Side-chain preferences of a nanobody against an ASCH domain

The ASCH domain-containing protein from Candidatus Acetothermia bacterium presents a chemically mixed site, built largely from loops. A nanobody must cover hydrophobic side chains there while accommodating charged groups and exposed backbone that would otherwise bond with water. All structures and binding outcomes here are computed, and none is measured.

Target sequence: MYLPMFAESIRRIQRGEKTTTLRSLKYTYAIGEKLTLEGTDLLIEITDRKQITVPDDLTPKIARGEGYESVQEMVEALKARYRGNYVMPQWLYTFTLIKSKTSVTKTAV

Starting nanobody sequence: QVQLQESGGGLVQAGGSLRLSCAVSGITLSILNMYWYRQAPGKQRELVAIITSGGNINYADSAKGRFTISRDNTKNTVYLQMDNLKPEDTAVYYCNARDTSGSYWGQGTQVTVSS

Here is the predicted structure of the unmutated complex.
Amino acid sequence: MYLPMFAESIRRIQRGEKTTTLRSLKYTYAIGEKLTLEGTDLLIEITDRKQITVPDDLTPKIARGEGYESVQEMVEALKARYRGNYVMPQWLYTFTLIKSKTSVTKTAV
Amino acid sequence: QVQLQESGGGLVQAGGSLRLSCAVSGITLSILNMYWYRQAPGKQRELVAIITSGGNINYADSAKGRFTISRDNTKNTVYLQMDNLKPEDTAVYYCNARDTSGSYWGQGTQVTVSS
Repeated sequence: MYLPMFAESIRRIQRGEKTTTLRSLKYTYAIGEKLTLEGTDLLIEITDRKQITVPDDLTPKIARGEGYESVQEMVEALKARYRGNYVMPQWLYTFTLIKSKTSVTKTAV
Repeated sequence: QVQLQESGGGLVQAGGSLRLSCAVSGITLSILNMYWYRQAPGKQRELVAIITSGGNINYADSAKGRFTISRDNTKNTVYLQMDNLKPEDTAVYYCNARDTSGSYWGQGTQVTVSS
């Protein structure tokens, strides 16, 4: 099963900087399910899923898990993505990188 | 300049069908992830369907089994076929395109489903 991801997000995952993905769909992915990042040989495992409200539920931990330096950086990125009109509901998926064919051998949990 | 133009909205009776189109210009469709969103009055905008550049498709629960997203790269156009429409499907429908650097939006097309 494939998970679509932009190239910059894939690089952040490989560097251990991104350990979550925020999605506008409640995917049927089970906790423990292994997914291939679309267009790569990279494999991730889903370890948690929760519904959140943006921007109100955003925390420094969530921003860091998405690969942002701050909540403010994440808020500005979401505003740009949605032209200021946030899409709801949002689902936060936590994952670990399992398999890589690149030089990235250590993953954030 | 990248432009997205939705069409195919209108008034339809419950149980009826509509086909929405999103014509893309200024960028080649085959490299884009394409999304349909909708927003009813007084409600937050919600995702309806995704088709990725790699051809992976996902639907919101409310659309699953009734709506079909597709793309025609030769016409640079994405479609949303909506069958068995219900009054709760009444909304403005927006197409959205994303690539590695940007997010592009159409102006929306109104879909109204009467009971």

Residues are numbered sequentially along each chain, without an antibody numbering scheme, and every substitution is in the binder. The starting design, which is the first running best, uses its framework heavily. Tyr37, Gln44, Arg45 and Trp105 meet the target between Arg81 and Met88, and Leu47 lies against target Ser24 and Leu25. CDR2 reaches target Pro4 and Glu38, while CDR3 reaches Phe6 and Arg81.

The first mutant combines T52K in CDR2 with T100P in CDR3. Thr52 rests on target Pro4 and hydrogen-bonds to Glu38, while Thr100 grazes Phe6. With these swapped in, the binder is predicted to be much weaker. No reliable pose emerges. Lysine may be too long beside Pro4, or proline may constrain CDR3 unfavorably.

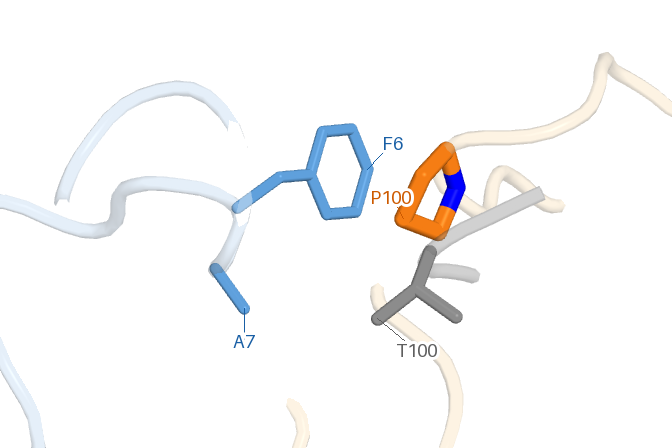
T100P is overlaid on the earlier pose near target Phe6 and Ala7, with the old side chain gray, the new one orange and target residues blue. In every panel, a dashed line is a polar contact in that particular model; the description keeps to bonds found in a majority of the models.

G54V and N58H both alter CDR2, where Gly54 skims target Glu38 and Asn58 lies against Tyr27. The mutant performs far worse than the running best in the prediction. Its placement is uncertain, but valine may disfavor a loop conformation open to glycine.

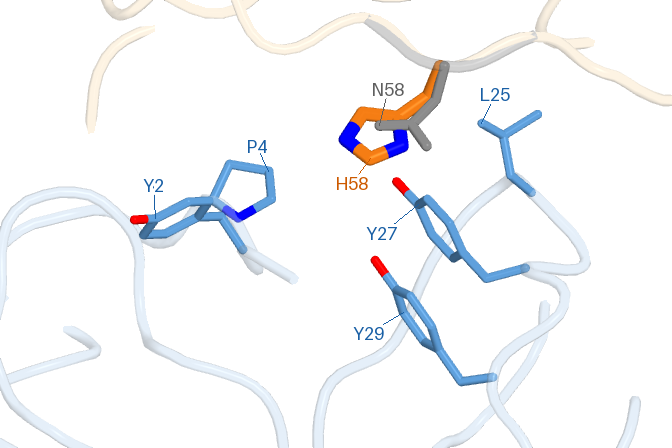
N58H is overlaid on the earlier pose near target Pro4, Leu25, Tyr27 and Tyr29.

S53R in CDR2 comes with D99N and T100Q in CDR3. Ser53 has no steady partner, and Asp99 and Thr100 only brush target Phe6. As a result of the substitutions, predicted affinity rises sharply, and this mutant becomes the running best. Arg53 reaches target Glu38, Asn99 stays marginal, and Gln100 hydrogen-bonds to the backbones of Ala7 and Glu38. Binder Asn33 now engages Pro4 and Glu38, and binder Arg45 gains a backbone bond with Tyr86. Binder Arg98 leaves target Arg81, ending a like-charge contact, and Ser103 loses its bond to that residue. Better charge matching and backbone bonding plausibly contribute, although no substitution is isolated.

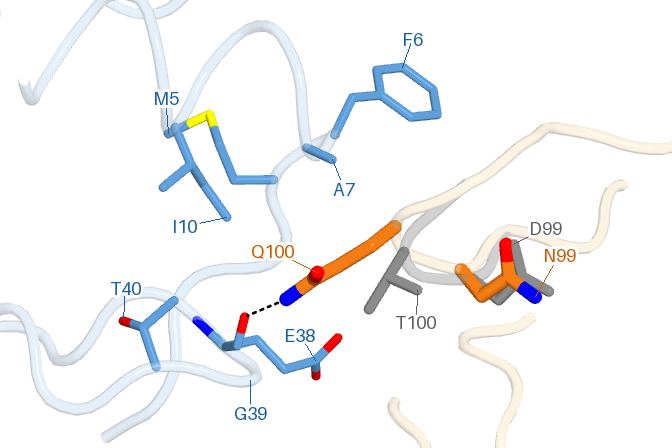
T100Q and D99N appear near target Phe6, Ala7 and Glu38, with the old binder overlaid on the new pose.

The next mutant carries I50P in CDR2, with N99H and S103T in CDR3. Ile50 lies against target Leu25, Ser103 contacts Phe6, and Asn99 grazes Phe6. Swapping these in gives a much weaker binder in the model, with no settled pose. Proline lacks a backbone NH and may disrupt the strand leading into CDR2.

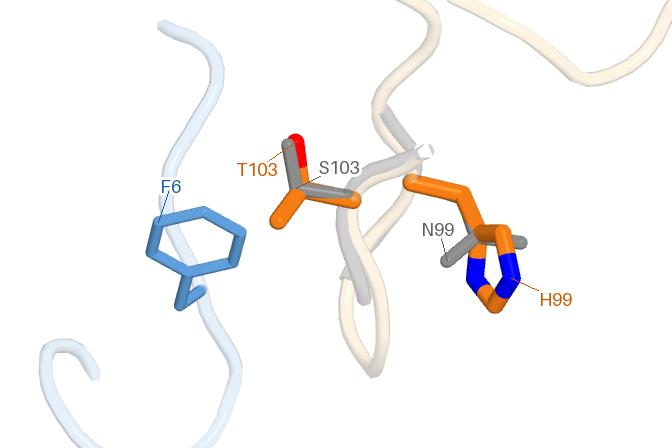
S103T and N99H are overlaid on the earlier pose beside target Phe6.

I50V shortens the side chain against target Leu25, and G102K replaces a CDR3 glycine that skims Phe6. The pair is predicted to outperform the running best and is carried forward. Val50 and Lys102 touch those same partners only lightly, and binder Ser103 loosens from Phe6. The contacts do not explain the gain.

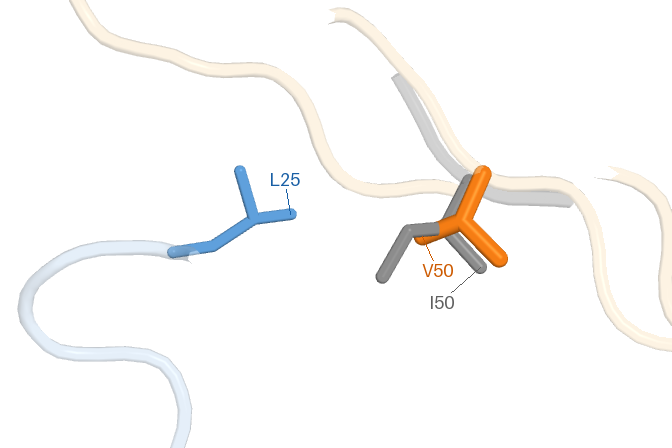
I50V is shown beside target Leu25.

Y35L in CDR1 is paired with R53F. Tyr35 lies at the edge of target Pro4, and Arg53 at this stage touches Glu38 lightly. Computed affinity falls steeply, and the binder cannot be placed reliably. Phenylalanine offers no charge to complement Glu38, and Tyr35 may also support the binder's own surface.

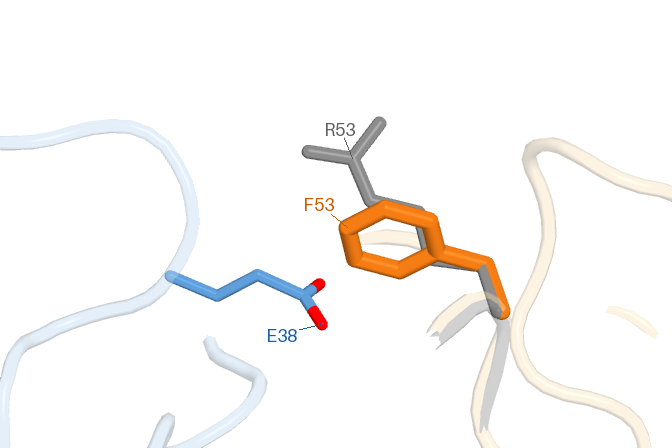
R53F is overlaid on the earlier pose beside target Glu38.

N58Y and S103Y replace Asn58, now loosely near target Leu25 and Thr28, and Ser103, which brushes Phe6. With both tyrosines, the binder is expected to be much weaker. Yet Tyr58 lies against target Met1, Leu25 and Thr28, while Tyr103 contacts Phe6 and hydrogen-bonds to Arg81. Added contact does not ensure a better prediction, and the cause of the loss is unclear.

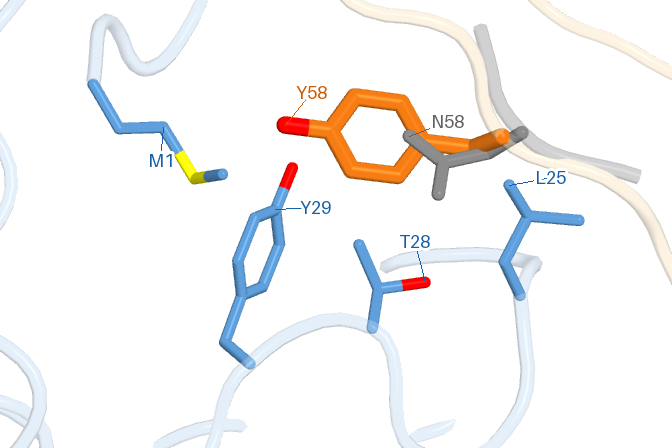
N58Y is shown among target Met1, Leu25, Thr28 and Tyr29.

N56Y and N58H change CDR2 asparagines that graze target Met1 and target Leu25 and Thr28, respectively. The modelled mutant falls far below the running best and has no dependable pose. This edge of the interface may have little tolerance for rings.

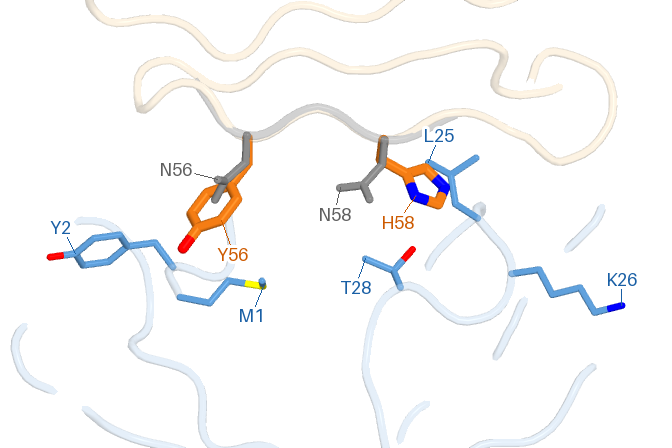
N56Y and N58H are overlaid on the earlier pose near target Met1, Leu25 and Thr28.

V50L and S101G alter light contacts with target Leu25 and Phe6, respectively. Much of the predicted affinity is lost. Leu50 gains no closer contact, and Gly101 has no steady partner. Binder Thr52 and Asn56 take over bonding to Glu38 from Asn33, and binder Arg45 loses its bond with Tyr86. This partial return to the starting arrangement suggests a less favorable seating.

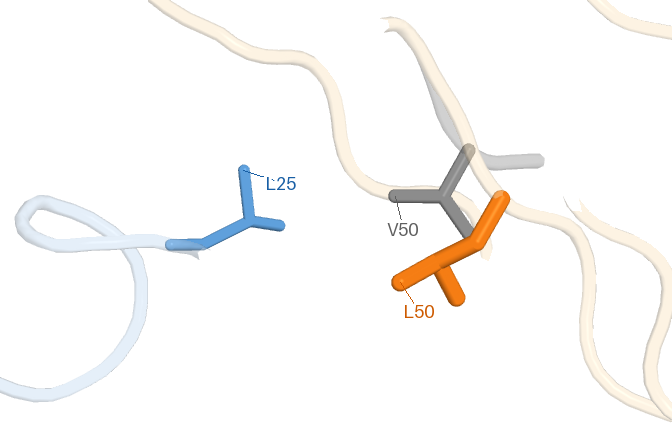
V50L is shown beside target Leu25.

R53L, N56L and N58E replace CDR2 residues that brush target Glu38, Met1 and the Leu25 loop, respectively. Together they yield a much weaker predicted binder, in a different pose. Leu53 meets target Lys26, Leu56 meets Tyr82, and Glu58 contacts Phe6 and forms a salt bridge with Arg81. Removing a positive charge and adding a negative one may drive CDR2 away from Glu38.

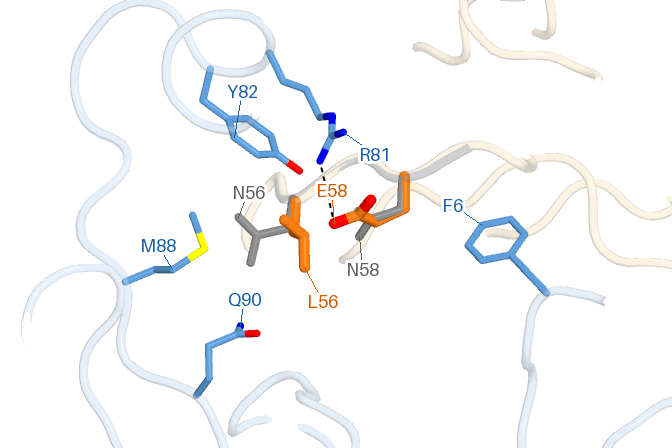
N58E and N56L appear near target Phe6, Arg81 and Tyr82, with the old binder overlaid on the new pose.

Q100W and K102L both lie in CDR3. Gln100 bonds to the backbones of target Ala7 and Glu38, while Lys102 skims Phe6. The mutant is predicted to perform far worse than the running best, and its pose is unresolved. Tryptophan may fit poorly where a slender amide meets target backbone.

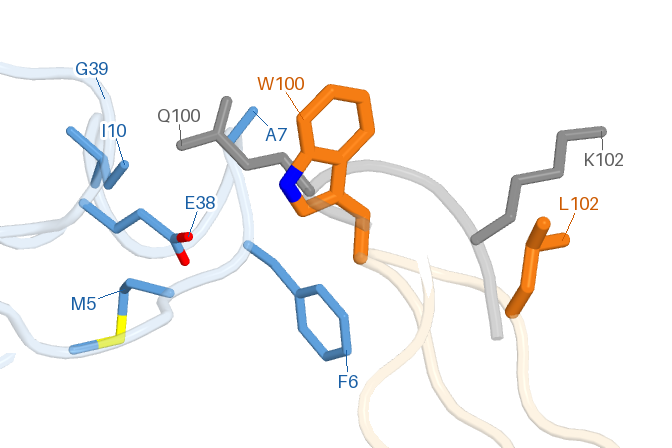
Q100W and K102L are shown near target Met5, Phe6, Ala7 and Glu38.

Q100Y with K102L changes the same backbone-bonding glutamine and lightly contacting lysine. Predicted affinity drops heavily, again without a credible pose. The ring may be responsible, but so may the leucine shared with the previous mutant.

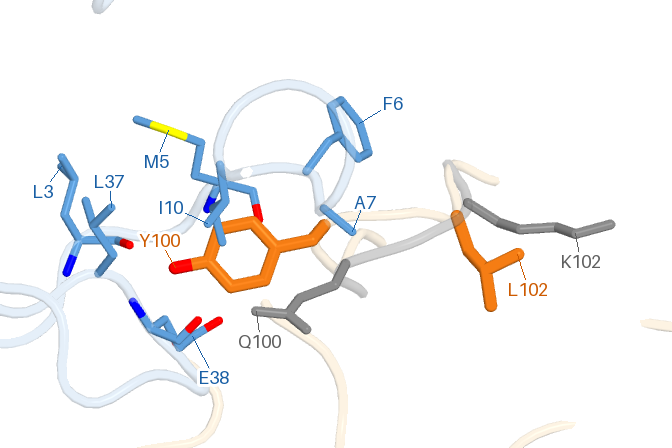
Q100Y and K102L are overlaid on the earlier pose near target Phe6, Ala7 and Glu38.

Q100F and K102S also replace these residues beside target Ala7, Glu38 and Phe6. The resulting binder is weaker in the model, though less drastically so. Phe100 keeps the backbone-to-backbone bond with Ala7 and lies against Glu38 and Gly39, while Ser102 remains marginal. The bond to the Glu38 backbone disappears, as does the contact of binder Asn33 with Pro4. A ring can therefore fit, but it probably cannot replace glutamine's hydrogen bonding.

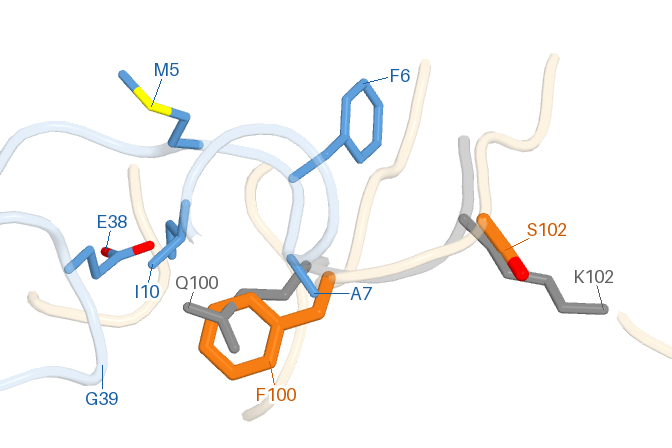
Q100F and K102S are shown near target Phe6, Ala7, Glu38 and Gly39.

N58Q lengthens the amide near target Leu25 and Thr28, and R98K replaces a CDR3 arginine that grazes Phe6 and Tyr82. The mutant's computed performance is far below that of the running best. Gln58 brushes target Leu25 and Tyr29, Lys98 settles against Phe6, and binder Arg45 loses contact with Val87. These modest shifts do not readily explain so large a loss.

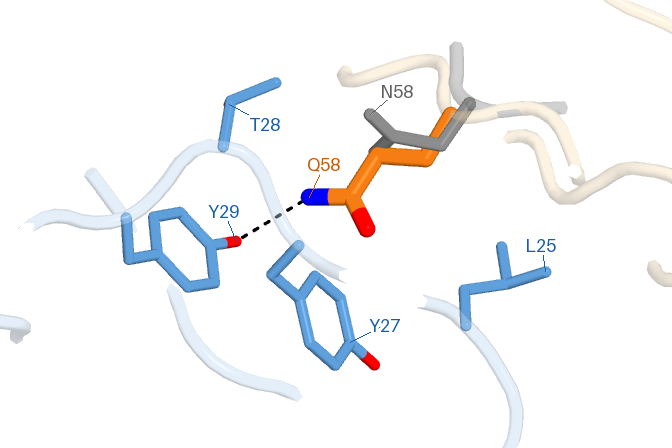
N58Q is shown near target Leu25, Tyr27, Thr28 and Tyr29.

The next mutant combines R53S, N58D and Q100R. Arg53 and Asn58 lightly touch target Glu38 and the Leu25 loop, respectively, and Gln100 bonds to the backbones of Ala7 and Glu38. The expected result is a large loss of affinity, with no well-defined pose. Arginine at position 100 apparently does not compensate for the other changes, and may itself fit poorly.

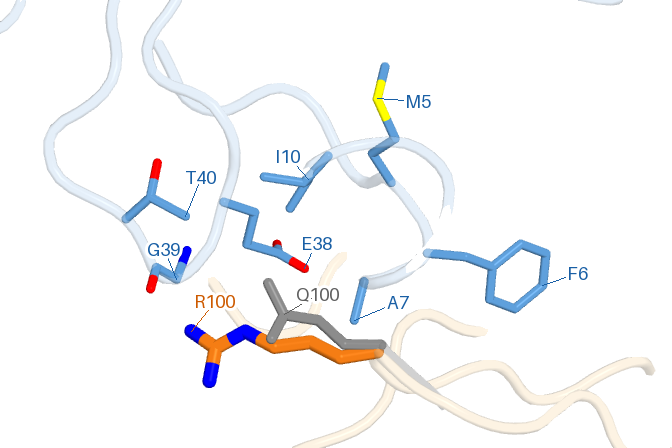
Q100R is overlaid on the earlier pose near target Met5, Ala7 and Glu38.

N33H in CDR1 accompanies T52I. Asn33 contacts target Pro4 and hydrogen-bonds to Glu38, while Thr52 now only skims Pro4. Swapping these in makes a stronger predicted binder, which becomes the running best. His33 keeps the asparagine's interactions and lies more closely against Glu38, and Ile52 rests on Pro4. Binder Gln100 adds contact with Glu38 and a bond to the Met5 backbone. The pair probably improves coverage of the nonpolar proline ring while preserving a donor for the carboxylate.

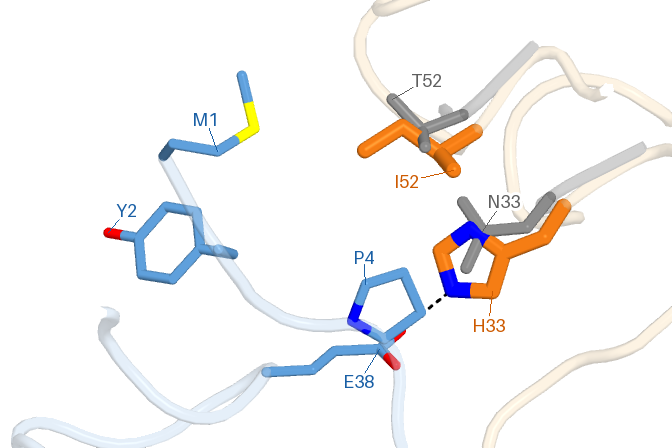
N33H and T52I are shown near target Met1, Tyr2, Pro4 and Glu38.

R53E and N99H replace Arg53, which now forms a salt bridge with target Glu38, and Asn99, which grazes Phe6. The mutant is predicted to perform far worse than the running best and finds no reliable pose. Repulsion between glutamates is a likely cause, although His99 also occurs in an earlier unfavorable mutant.

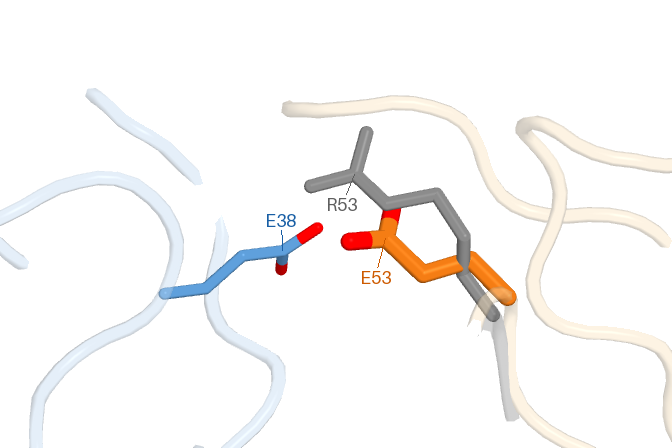
R53E is overlaid on the earlier pose beside target Glu38.

The best design overall carries N33H, I50V, T52I, S53R, D99N, T100Q and G102K. It is predicted to bind far better than the starting nanobody, and its interface is modelled with confidence.

Final nanobody sequence: QVQLQESGGGLVQAGGSLRLSCAVSGITLSILHMYWYRQAPGKQRELVAVIIRGGNINYADSAKGRFTISRDNTKNTVYLQMDNLKPEDTAVYYCNARNQSKSYWGQGTQVTVSS

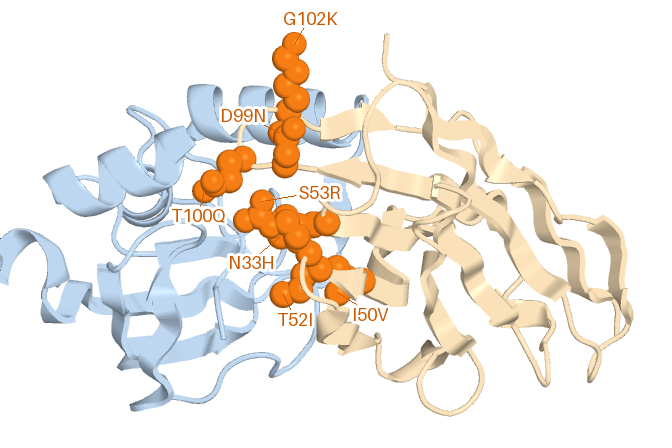
The final complex shows the target in pale blue and the binder in pale orange, with side chains that differ from the start as orange spheres.

The predictions favor a binder that surrounds target Glu38 with complementary groups: a hydrogen-bonding ring in His33, a positive charge in Arg53, and an amide in Gln100, which also bonds to the backbone of target Met5 and Ala7. Nonpolar Ile52 suits target Pro4, and the compact Val50 is compatible with Leu25. The unchanged framework supplies the rest. Binder Leu47 covers target Ser24 and Leu25, aromatic Tyr37 and Trp105 meet Tyr82, and the backbone of Arg45 pairs with Tyr86 and Met88. Binder Gln39, Gln44 and Gly106 add contacts with target Asn85, Met88 and Arg83, respectively.

The predictions disfavor giving up the positive charge at binder position 53, placing aromatic residues at 100, introducing proline at 50 or 100, and replacing Asn58, despite its light contacts. Because every mutant combines substitutions, these preferences are inferences from groups of changes.